User: A loop phenylalanine stands out at this site on a GFA family protein from Nocardia sp. NBC_01388. How does my nanobody meet it?

Target: MDGKFLSSVLGAQQLRSQVDGGCLCGNIRFSATGAPDFPHLCSCEHCQRLSGAPVMSWVSFPSEGFEWTGPGGEPTWFETFPQICRGFCPSCGSTMASKGDEEGLVGVTMMSLDDHTSLVPERQSFRPNAVPWLPIVGAQD

Starting nanobody: QVQLVESGGGLVQAGGSLRLSCAASGFTGRSYVLYWYRQAPGKEREWVAAIDIGSGHAEYADSVKGRFTISRDNAKNTVYLQMNSLKPEDTAVYYCYVDSSEDYWGQGTQVTVSA

A model of the two together, with the target as the first chain:
Amino acid sequence: MDGKFLSSVLGAQQLRSQVDGGCLCGNIRFSATGAPDFPHLCSCEHCQRLSGAPVMSWVSFPSEGFEWTGPGGEPTWFETFPQICRGFCPSCGSTMASKGDEEGLVGVTMMSLDDHTSLVPERQSFRPNAVPWLPIVGAQD
Amino acid sequence: QVQLVESGGGLVQAGGSLRLSCAASGFTGRSYVLYWYRQAPGKEREWVAAIDIGSGHAEYADSVKGRFTISRDNAKNTVYLQMNSLKPEDTAVYYCYVDSSEDYWGQGTQVTVSA
């Protein structure tokens, strides 16, 4: 069996059992052992204001196997809706996480991942609120 | 495998109210954003409102802000669009739409607002 076949099979699954990430300054870090779920962009108003950018990028991991590993512990949580929180590093301001959106999942910003190059967002939430000067990901037929 | 079925459309006089429902079935257990779009005869389809099923975060087109409210009942897998202070310009076929692993559109429900 050549390496092309094995790469094709593993391309449908994580090549590693663990991913790591963190904020700009290293105070807040995390590890996750579950499979990434739903890498996507979001152009909702909250994402735009929280980041100061036209979109944020997100991916979720099972909360089982997700750990905060940095010297600062968990991020500081800001409640956006009842029991729905966005997490940021209080030392450097990096927006990093979302919790409470979906039971059993923790969301992280994709740019918080140490290696984000293998995750390609194919969908964009709240596309009607996207700025007209940035092409929309996943606009199609 | 997701199926979307709109209901609640009808004829109403200007200033009246209607509540549309979008029943969604076939979920795979992931959160999603549900959108309402509308299309009047001879016009392009336009966005009306959206809700993130997981967070409850809702956004509205400027033309309906303050008059329409989108809400969810996750136990029934149903999203509602409460339309108040209806105007003749709101006359259209209303569609629910979900952008998840694929694009899913409902069949549409007609809303007609008479002067």
């Amino acid at each position: 069996m050549d390496g092309k076949f094995l790469s094709s099979v593993l391309g449908a699954q994580q090549l590693r059992s663990q991913v790591d990430g963190g904020c700009l300054c290293g105070n807040i870090r995390f590890s996750a052992t579950g499979a990434p779920d739903f890498p996507h962009l979001c152009s909702c108003e909250h994402c735009q204001r929280l980041s100061g950018a036209p979109v944020m990028s997100w991916v979720s991991f099972p909360s089982e196997g997700f750990e905060w590993t940095g010297p600062g512990g968990e991020p500081t949580w800001f409640e956006t809706f009842p029991q729905i929180c966005r997490g940021f590093c209080p030392s450097c301001g990096s927006t990093m996480a979302s919790k409470g959106d979906e039971e059993g999942l923790v969301g992280v910003t994709m740019m918080s991942l140490d290696d984000h190059t293998s995750l390609v967002p194919e969908r964009q939430s709240f596309r009607p609120n996207a700025v007209p000067w940035l092409p929309i990901v996943g606009a199609q037929d | 495998q997701v199926q979307l079925v709109e209901s609640g459309g009808g004829l109403v006089q200007a200033g009246g109210s209607l509540r549309l429902s979008c029943a969604a079935s076939g979920f795979t257990g992931r959160s999603y954003v549900l959108y309402w779009y509308r299309q009047a005869p001879g016009k392009e389809r336009e966005w009306v409102a959206a809700i993130d099923i997981g967070s409850g975060h809702a956004e509205y087109a400027d033309s309906v802000k303050g008059r329409f409210t989108i809400s969810r009942d996750n136990a029934k897998n149903t999203v509602y669009l409460q339309m108040n202070s209806l105007k003749p310009e709101d006359t259209a076929v209303y569609y629910c739409y979900v952008d998840s692993s694929e694009d899913y559109w409902g069949q549409g429900t007609q809303v007609t607002v008479s002067a």

Advisor: That is target Phe126, numbering each chain sequentially rather than by antibody convention. Binder Val33, Tyr35, Ala50, Asp52, His57 and Glu59 surround it, while CDR3 aspartates pair with target Arg123 and Arg127. All structures and outcomes here are computed, not measured.

User: What does S31R+S100W+S101T do?

Advisor: Binder Ser31 touches target Glu102, and the other two serines make backbone hydrogen bonds to target Arg123. Predicted affinity rises, making this variant the template for further substitutions. The backbone bonds persist, and Arg31 adds a salt bridge to target Asp101. Matching that acidic loop may help, though no substitution is isolated.

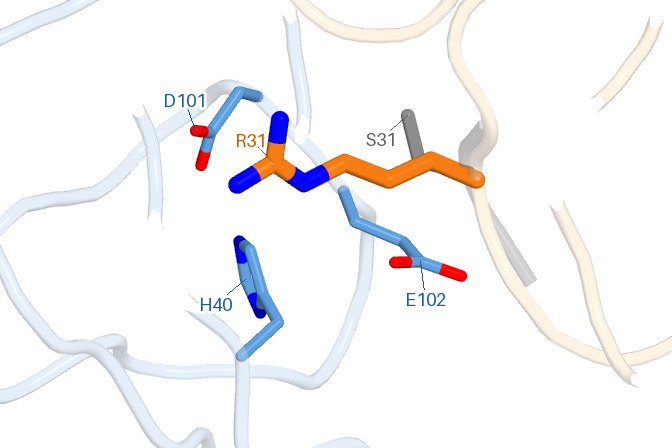
S31R beside target His40, Asp101 and Glu102, with the old side chain gray, the new orange and the target blue. These views use one predicted model apiece and draw its polar contacts as dashes; the discussion ignores those that don't recur across predictions.

User: And R31T+V33L+Y97D?

Advisor: Arg31 pairs with target Asp101, Val33 meets target Phe126, and Tyr97 hydrogen-bonds to target Arg127. Computed binding goes down sharply. Leu33 adds target Ser125, but Thr31 loses the salt bridge and Asp97 finds no stable partner. Those polar losses plausibly outweigh the extra packing.

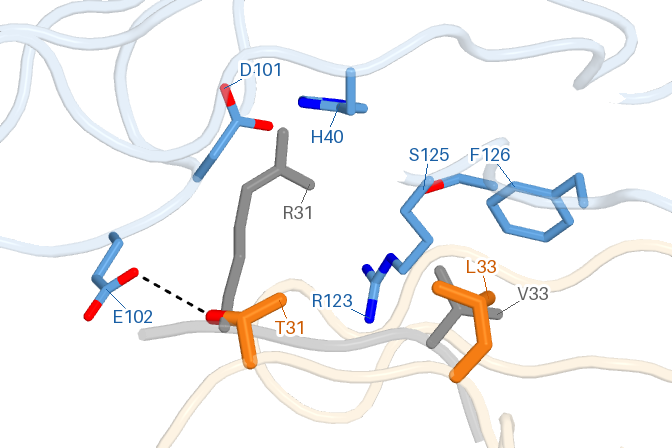
R31T and V33L near target Asp101, Glu102, Ser125 and Phe126.

User: What about R30L+H57Y?

Advisor: Arg30 rests on target Phe38, and His57 lies among target Cys44, His46, Phe81 and Phe126. This variant ranks higher and becomes the template. Tyr57 keeps the same neighbors, perhaps filling the space better. Leu30 meets target Glu102, while binder Arg31 trades its Asp101 bridge for target Asp37 and Glu102 and takes over Phe38.

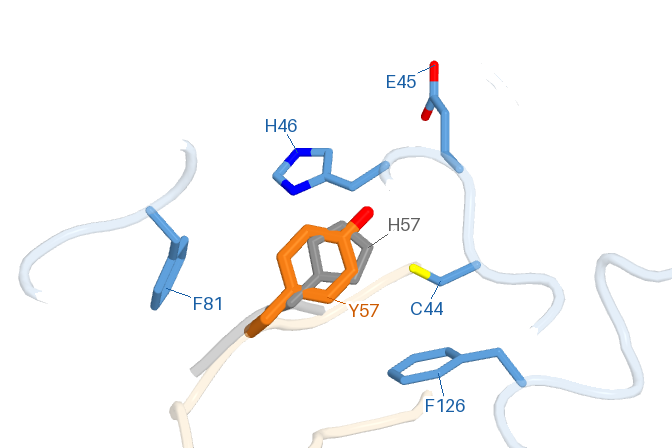
H57Y among target Cys44, His46, Phe81 and Phe126.

User: How does V33H+Y57N fare?

Advisor: Val33 and Tyr57 both flank target Phe126. The variant is far inferior by the score, and its placement is too uncertain to read contacts from. More polar side chains probably suit this aromatic patch poorly.

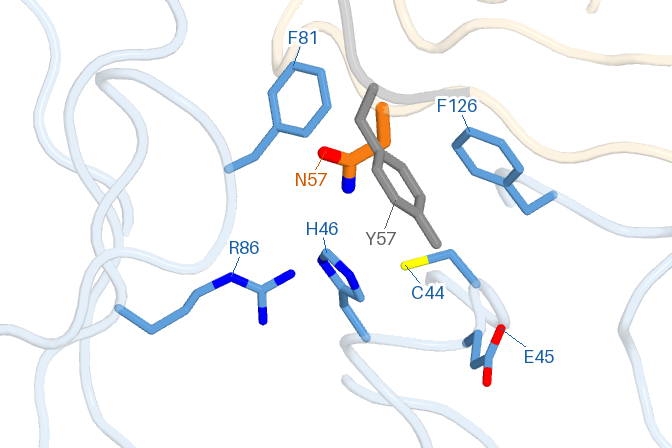
Y57N, laid onto the template's pose, near target His46, Phe81 and Phe126.

User: And Y35R+A50F?

Advisor: Tyr35 hydrogen-bonds to the backbone of target Phe126 and leans on Pro128; Ala50 also touches that phenylalanine. Predicted affinity falls steeply, and no reliable arrangement emerges. A buried charge or crowding by the added ring could be responsible.

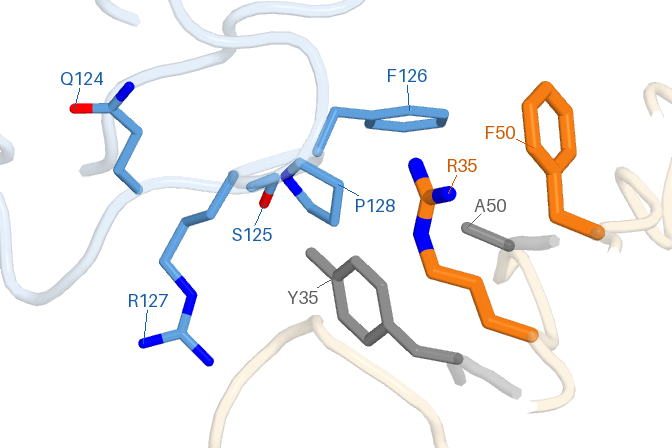
Y35R and A50F beside target Phe126, Arg127 and Pro128.

User: What happens with I51V+G54T+Y57D?

Advisor: Ile51 grazes target Phe126, Gly54 grazes target Asp101, and Tyr57 occupies the aromatic patch. The variant ranks far lower, with no dependable binding geometry. Exchanging the ring for a charge is a likely cause, though the other substitutions may contribute.

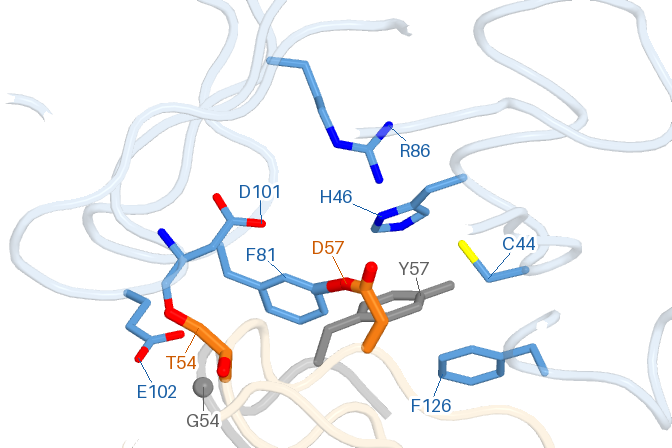
Y57D and G54T near target Phe81, Asp101 and Phe126.

User: What of G56I+T101Q?

Advisor: In the template, Gly56 only brushes target Phe81, as Thr101 does target Arg123. Computed binding goes down. Ile56 now sits against Phe81, and Gln101 gains a backbone bond to Arg123 while binder Trp100 loses its own. These contacts do not explain the decline.

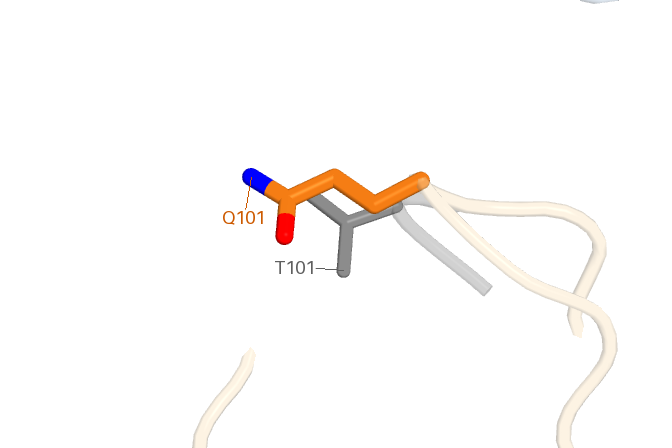
T101Q, with no target residue near enough to draw.

User: And E59V+D103N?

Advisor: Glu59 touches target Cys44 and Phe126 and hydrogen-bonds to the backbone of target Glu45, despite their like charges. Asp103 pairs with target Arg123. The combination is predicted to be very harmful. Val59 retains only Phe126, and Asn103 makes just glancing contacts, so either lost polar bond could matter.

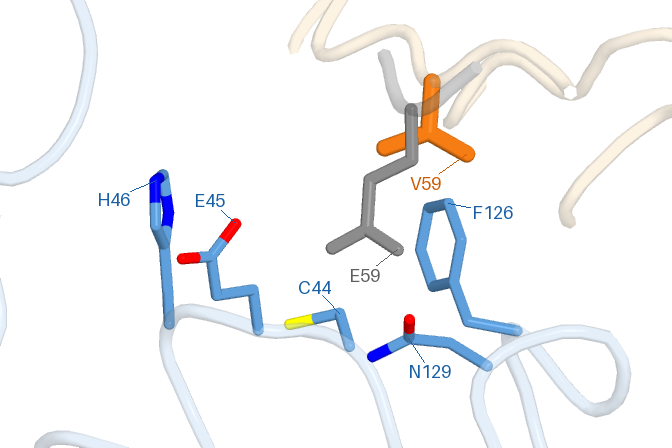
E59V near target Cys44, Glu45 and Phe126.

User: How about V33I+Y35M+A50H?

Advisor: All three original residues line the space around target Phe126. Predicted affinity falls a long way. Ile33 and His50 still reach the ring, but Met35 keeps only target Pro128, and binder Asp52 loses contact. The missing tyrosine hydrogen bond, or crowding, may be why.

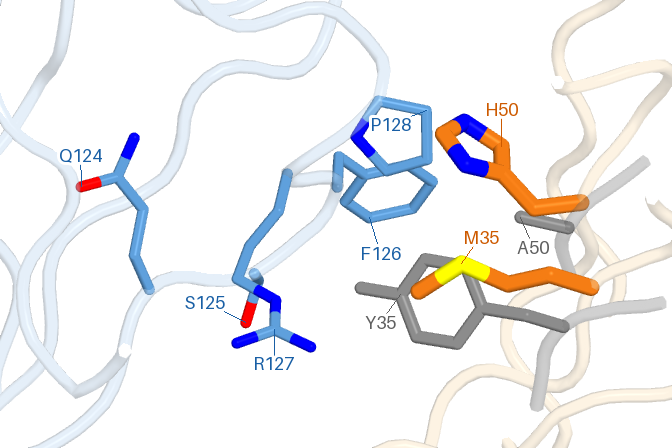
Y35M and A50H beside target Phe126 and Pro128.

User: What does W100I+E102P do?

Advisor: Trp100 bonds through its backbone to target Arg123, which binder Glu102 scarcely reaches. Computed binding is about level, and the template stays. Ile100 lies against Arg123 and Pro102 against target Gln140, but binder Arg31 and Asp99 each lose a salt bridge. Gains and losses may cancel.

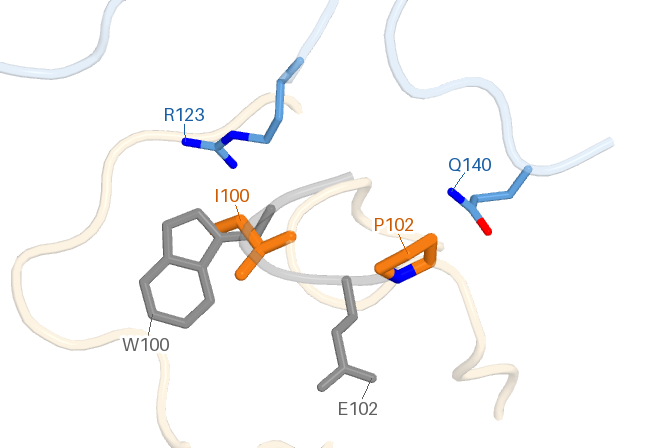
W100I and E102P with target Arg123 and Gln140.

User: And D52T+G54L+E59L?

Advisor: Asp52 touches target Phe126, Gly54 skims target Asp101, and Glu59 holds the backbone of target Glu45. This variant ranks much lower. Thr52 keeps its contact, Leu54 meets target Asp101 and Glu102, and Leu59 meets target Phe126 and Asn129. The added packing seemingly cannot replace the lost hydrogen bond.

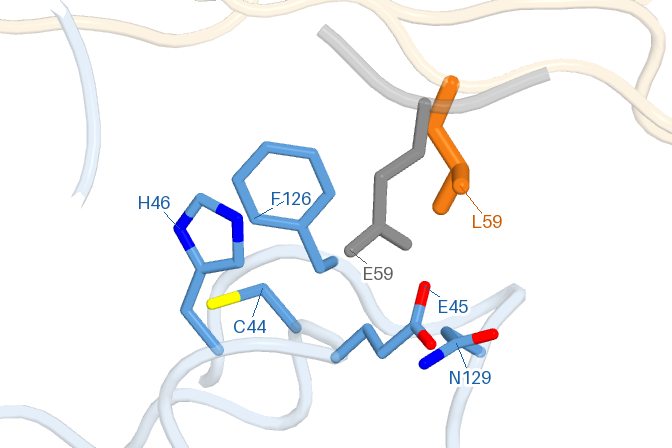
E59L near target Glu45, Phe126 and Asn129.

User: What about D52S+A58P?

Advisor: Asp52 borders target Phe126, while Ala58 has no lasting contact. The variant is superior by the score and becomes the template. Ser52 stays against Phe126, and Pro58 reaches target Phe81. Removing a charge beside the ring may help, as may proline's packing or stiffness.

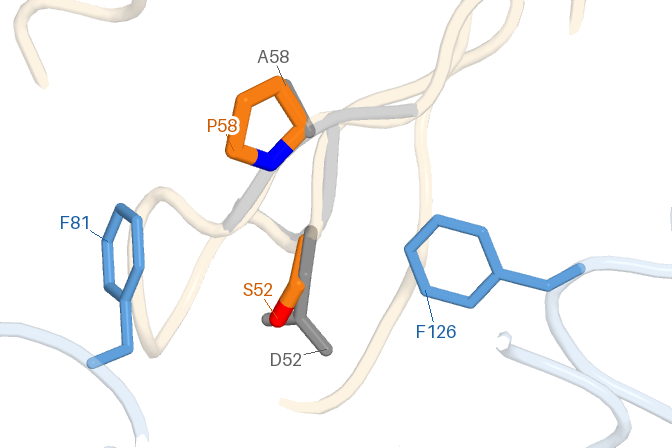
D52S and A58P with target Phe81 and Phe126.

User: How does L30F+G54F fare?

Advisor: Leu30 contacts target Glu102, including through a backbone hydrogen bond, and Gly54 lies at the edge of target Asp101. Predicted affinity falls. Phe54 meets both acids, but Phe30 disengages and binder Asp103 loses its salt bridge. Bulky rings may be a poor match for this acidic loop.

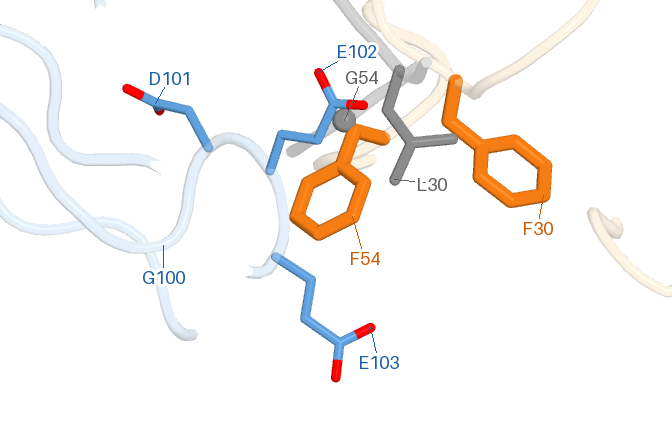
G54F and L30F near target Asp101, Glu102 and Glu103.

User: And S55R+D99A?

Advisor: Ser55 touches target Ile84, and Asp99 bridges target Arg123 and Arg127. Together the substitutions are predicted to be harmful. Arg55 gains hydrogen bonds to target Gln83 and Gly100 and a salt bridge to target Glu103. However, Ala99 hardly reaches the arginines and binder Leu30 releases target Glu102, which probably costs more.

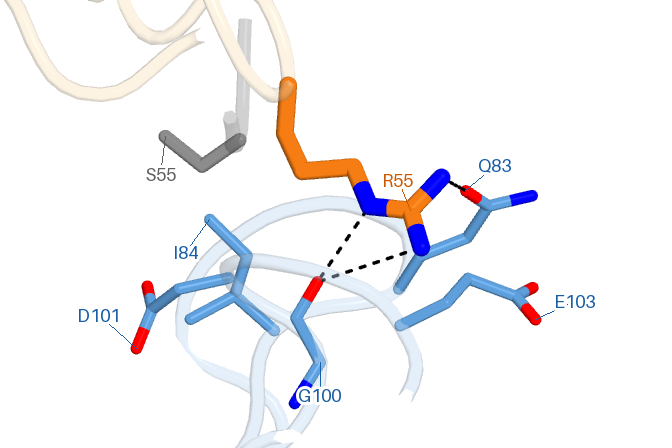
S55R among target Gln83, Ile84, Gly100 and Glu103.

User: What happens with R31Q+Y57V+E102Q?

Advisor: In this template, Arg31 touches target Phe38, Ser60 and Leu105 and pairs with Asp101. Tyr57 sits in the aromatic patch, and binder Glu102 grazes target Arg123. Computed binding goes down heavily. Gln31 hydrogen-bonds to target Asp37 and Ser60 without a salt bridge, Val57 loses target Cys44 and Phe126, and Gln102 stays peripheral. The missing charge at 31 and ring at 57 are both plausible causes.

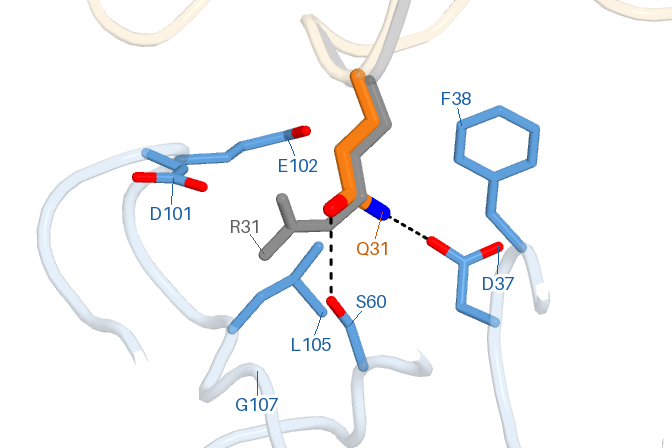
R31Q among target Asp37, Phe38, Ser60 and Asp101.

User: And S55P+E59L?

Advisor: Ser55 rests on target Ile84, and Glu59 bonds to the backbone of target Glu45. The variant ranks far lower. Pro55 adds target Phe81 and Asp101, but Leu59 cannot make the hydrogen bond, and binder Tyr57 loses target Cys44. Every variant replacing Glu59 fares badly, suggesting that bond matters, although none changes it alone.

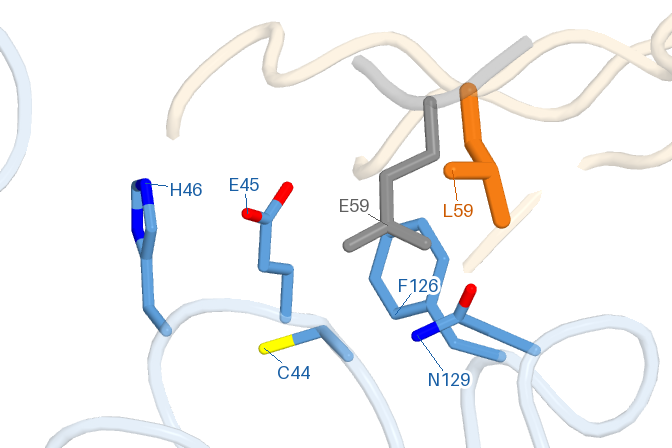
E59L beside target Cys44, Glu45, Phe126 and Asn129.

User: Which design comes out best, and what does this target want?

Advisor: The best carries R30L+S31R+D52S+H57Y+A58P+S100W+S101T. It ranks far above the start, with a confidently predicted interface.

Final nanobody: QVQLVESGGGLVQAGGSLRLSCAASGFTGLRYVLYWYRQAPGKEREWVAAISIGSGYPEYADSVKGRFTISRDNAKNTVYLQMNSLKPEDTAVYYCYVDWTEDYWGQGTQVTVSA

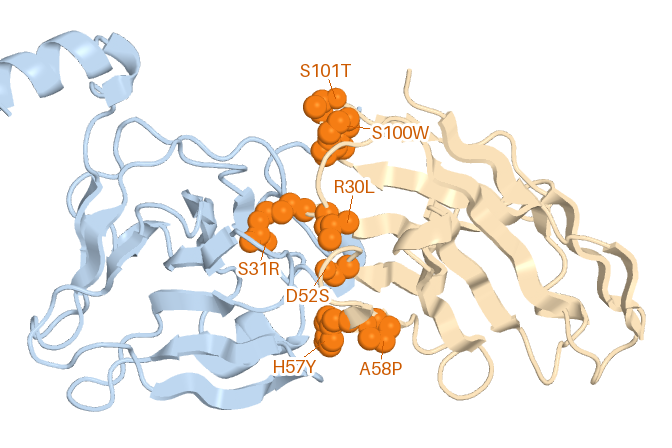
The final complex, with the target pale blue, the binder pale orange and side chains differing from the start as orange spheres.

The predictions favor enclosing target Phe126 with compact binder residues at 33, 50 and 52 and tyrosines at 35 and 57, with Pro58 against target Phe81. Around that core they favor binder Arg31 facing the target's acids, Glu59 bonding to the backbone of target Glu45, and binder Tyr97, Asp99 and Asp103 engaging target Arg123 and Arg127. Binder positions 100 and 102 appear more tolerant.

Since substitutions always come in groups, each preference is an inference. Overall, the predictions argue against crowding the central phenylalanine, removing either flanking tyrosine, putting bulk on binder Gly54 or Gly56, and trading hydrogen bonds or salt bridges for hydrophobic contact.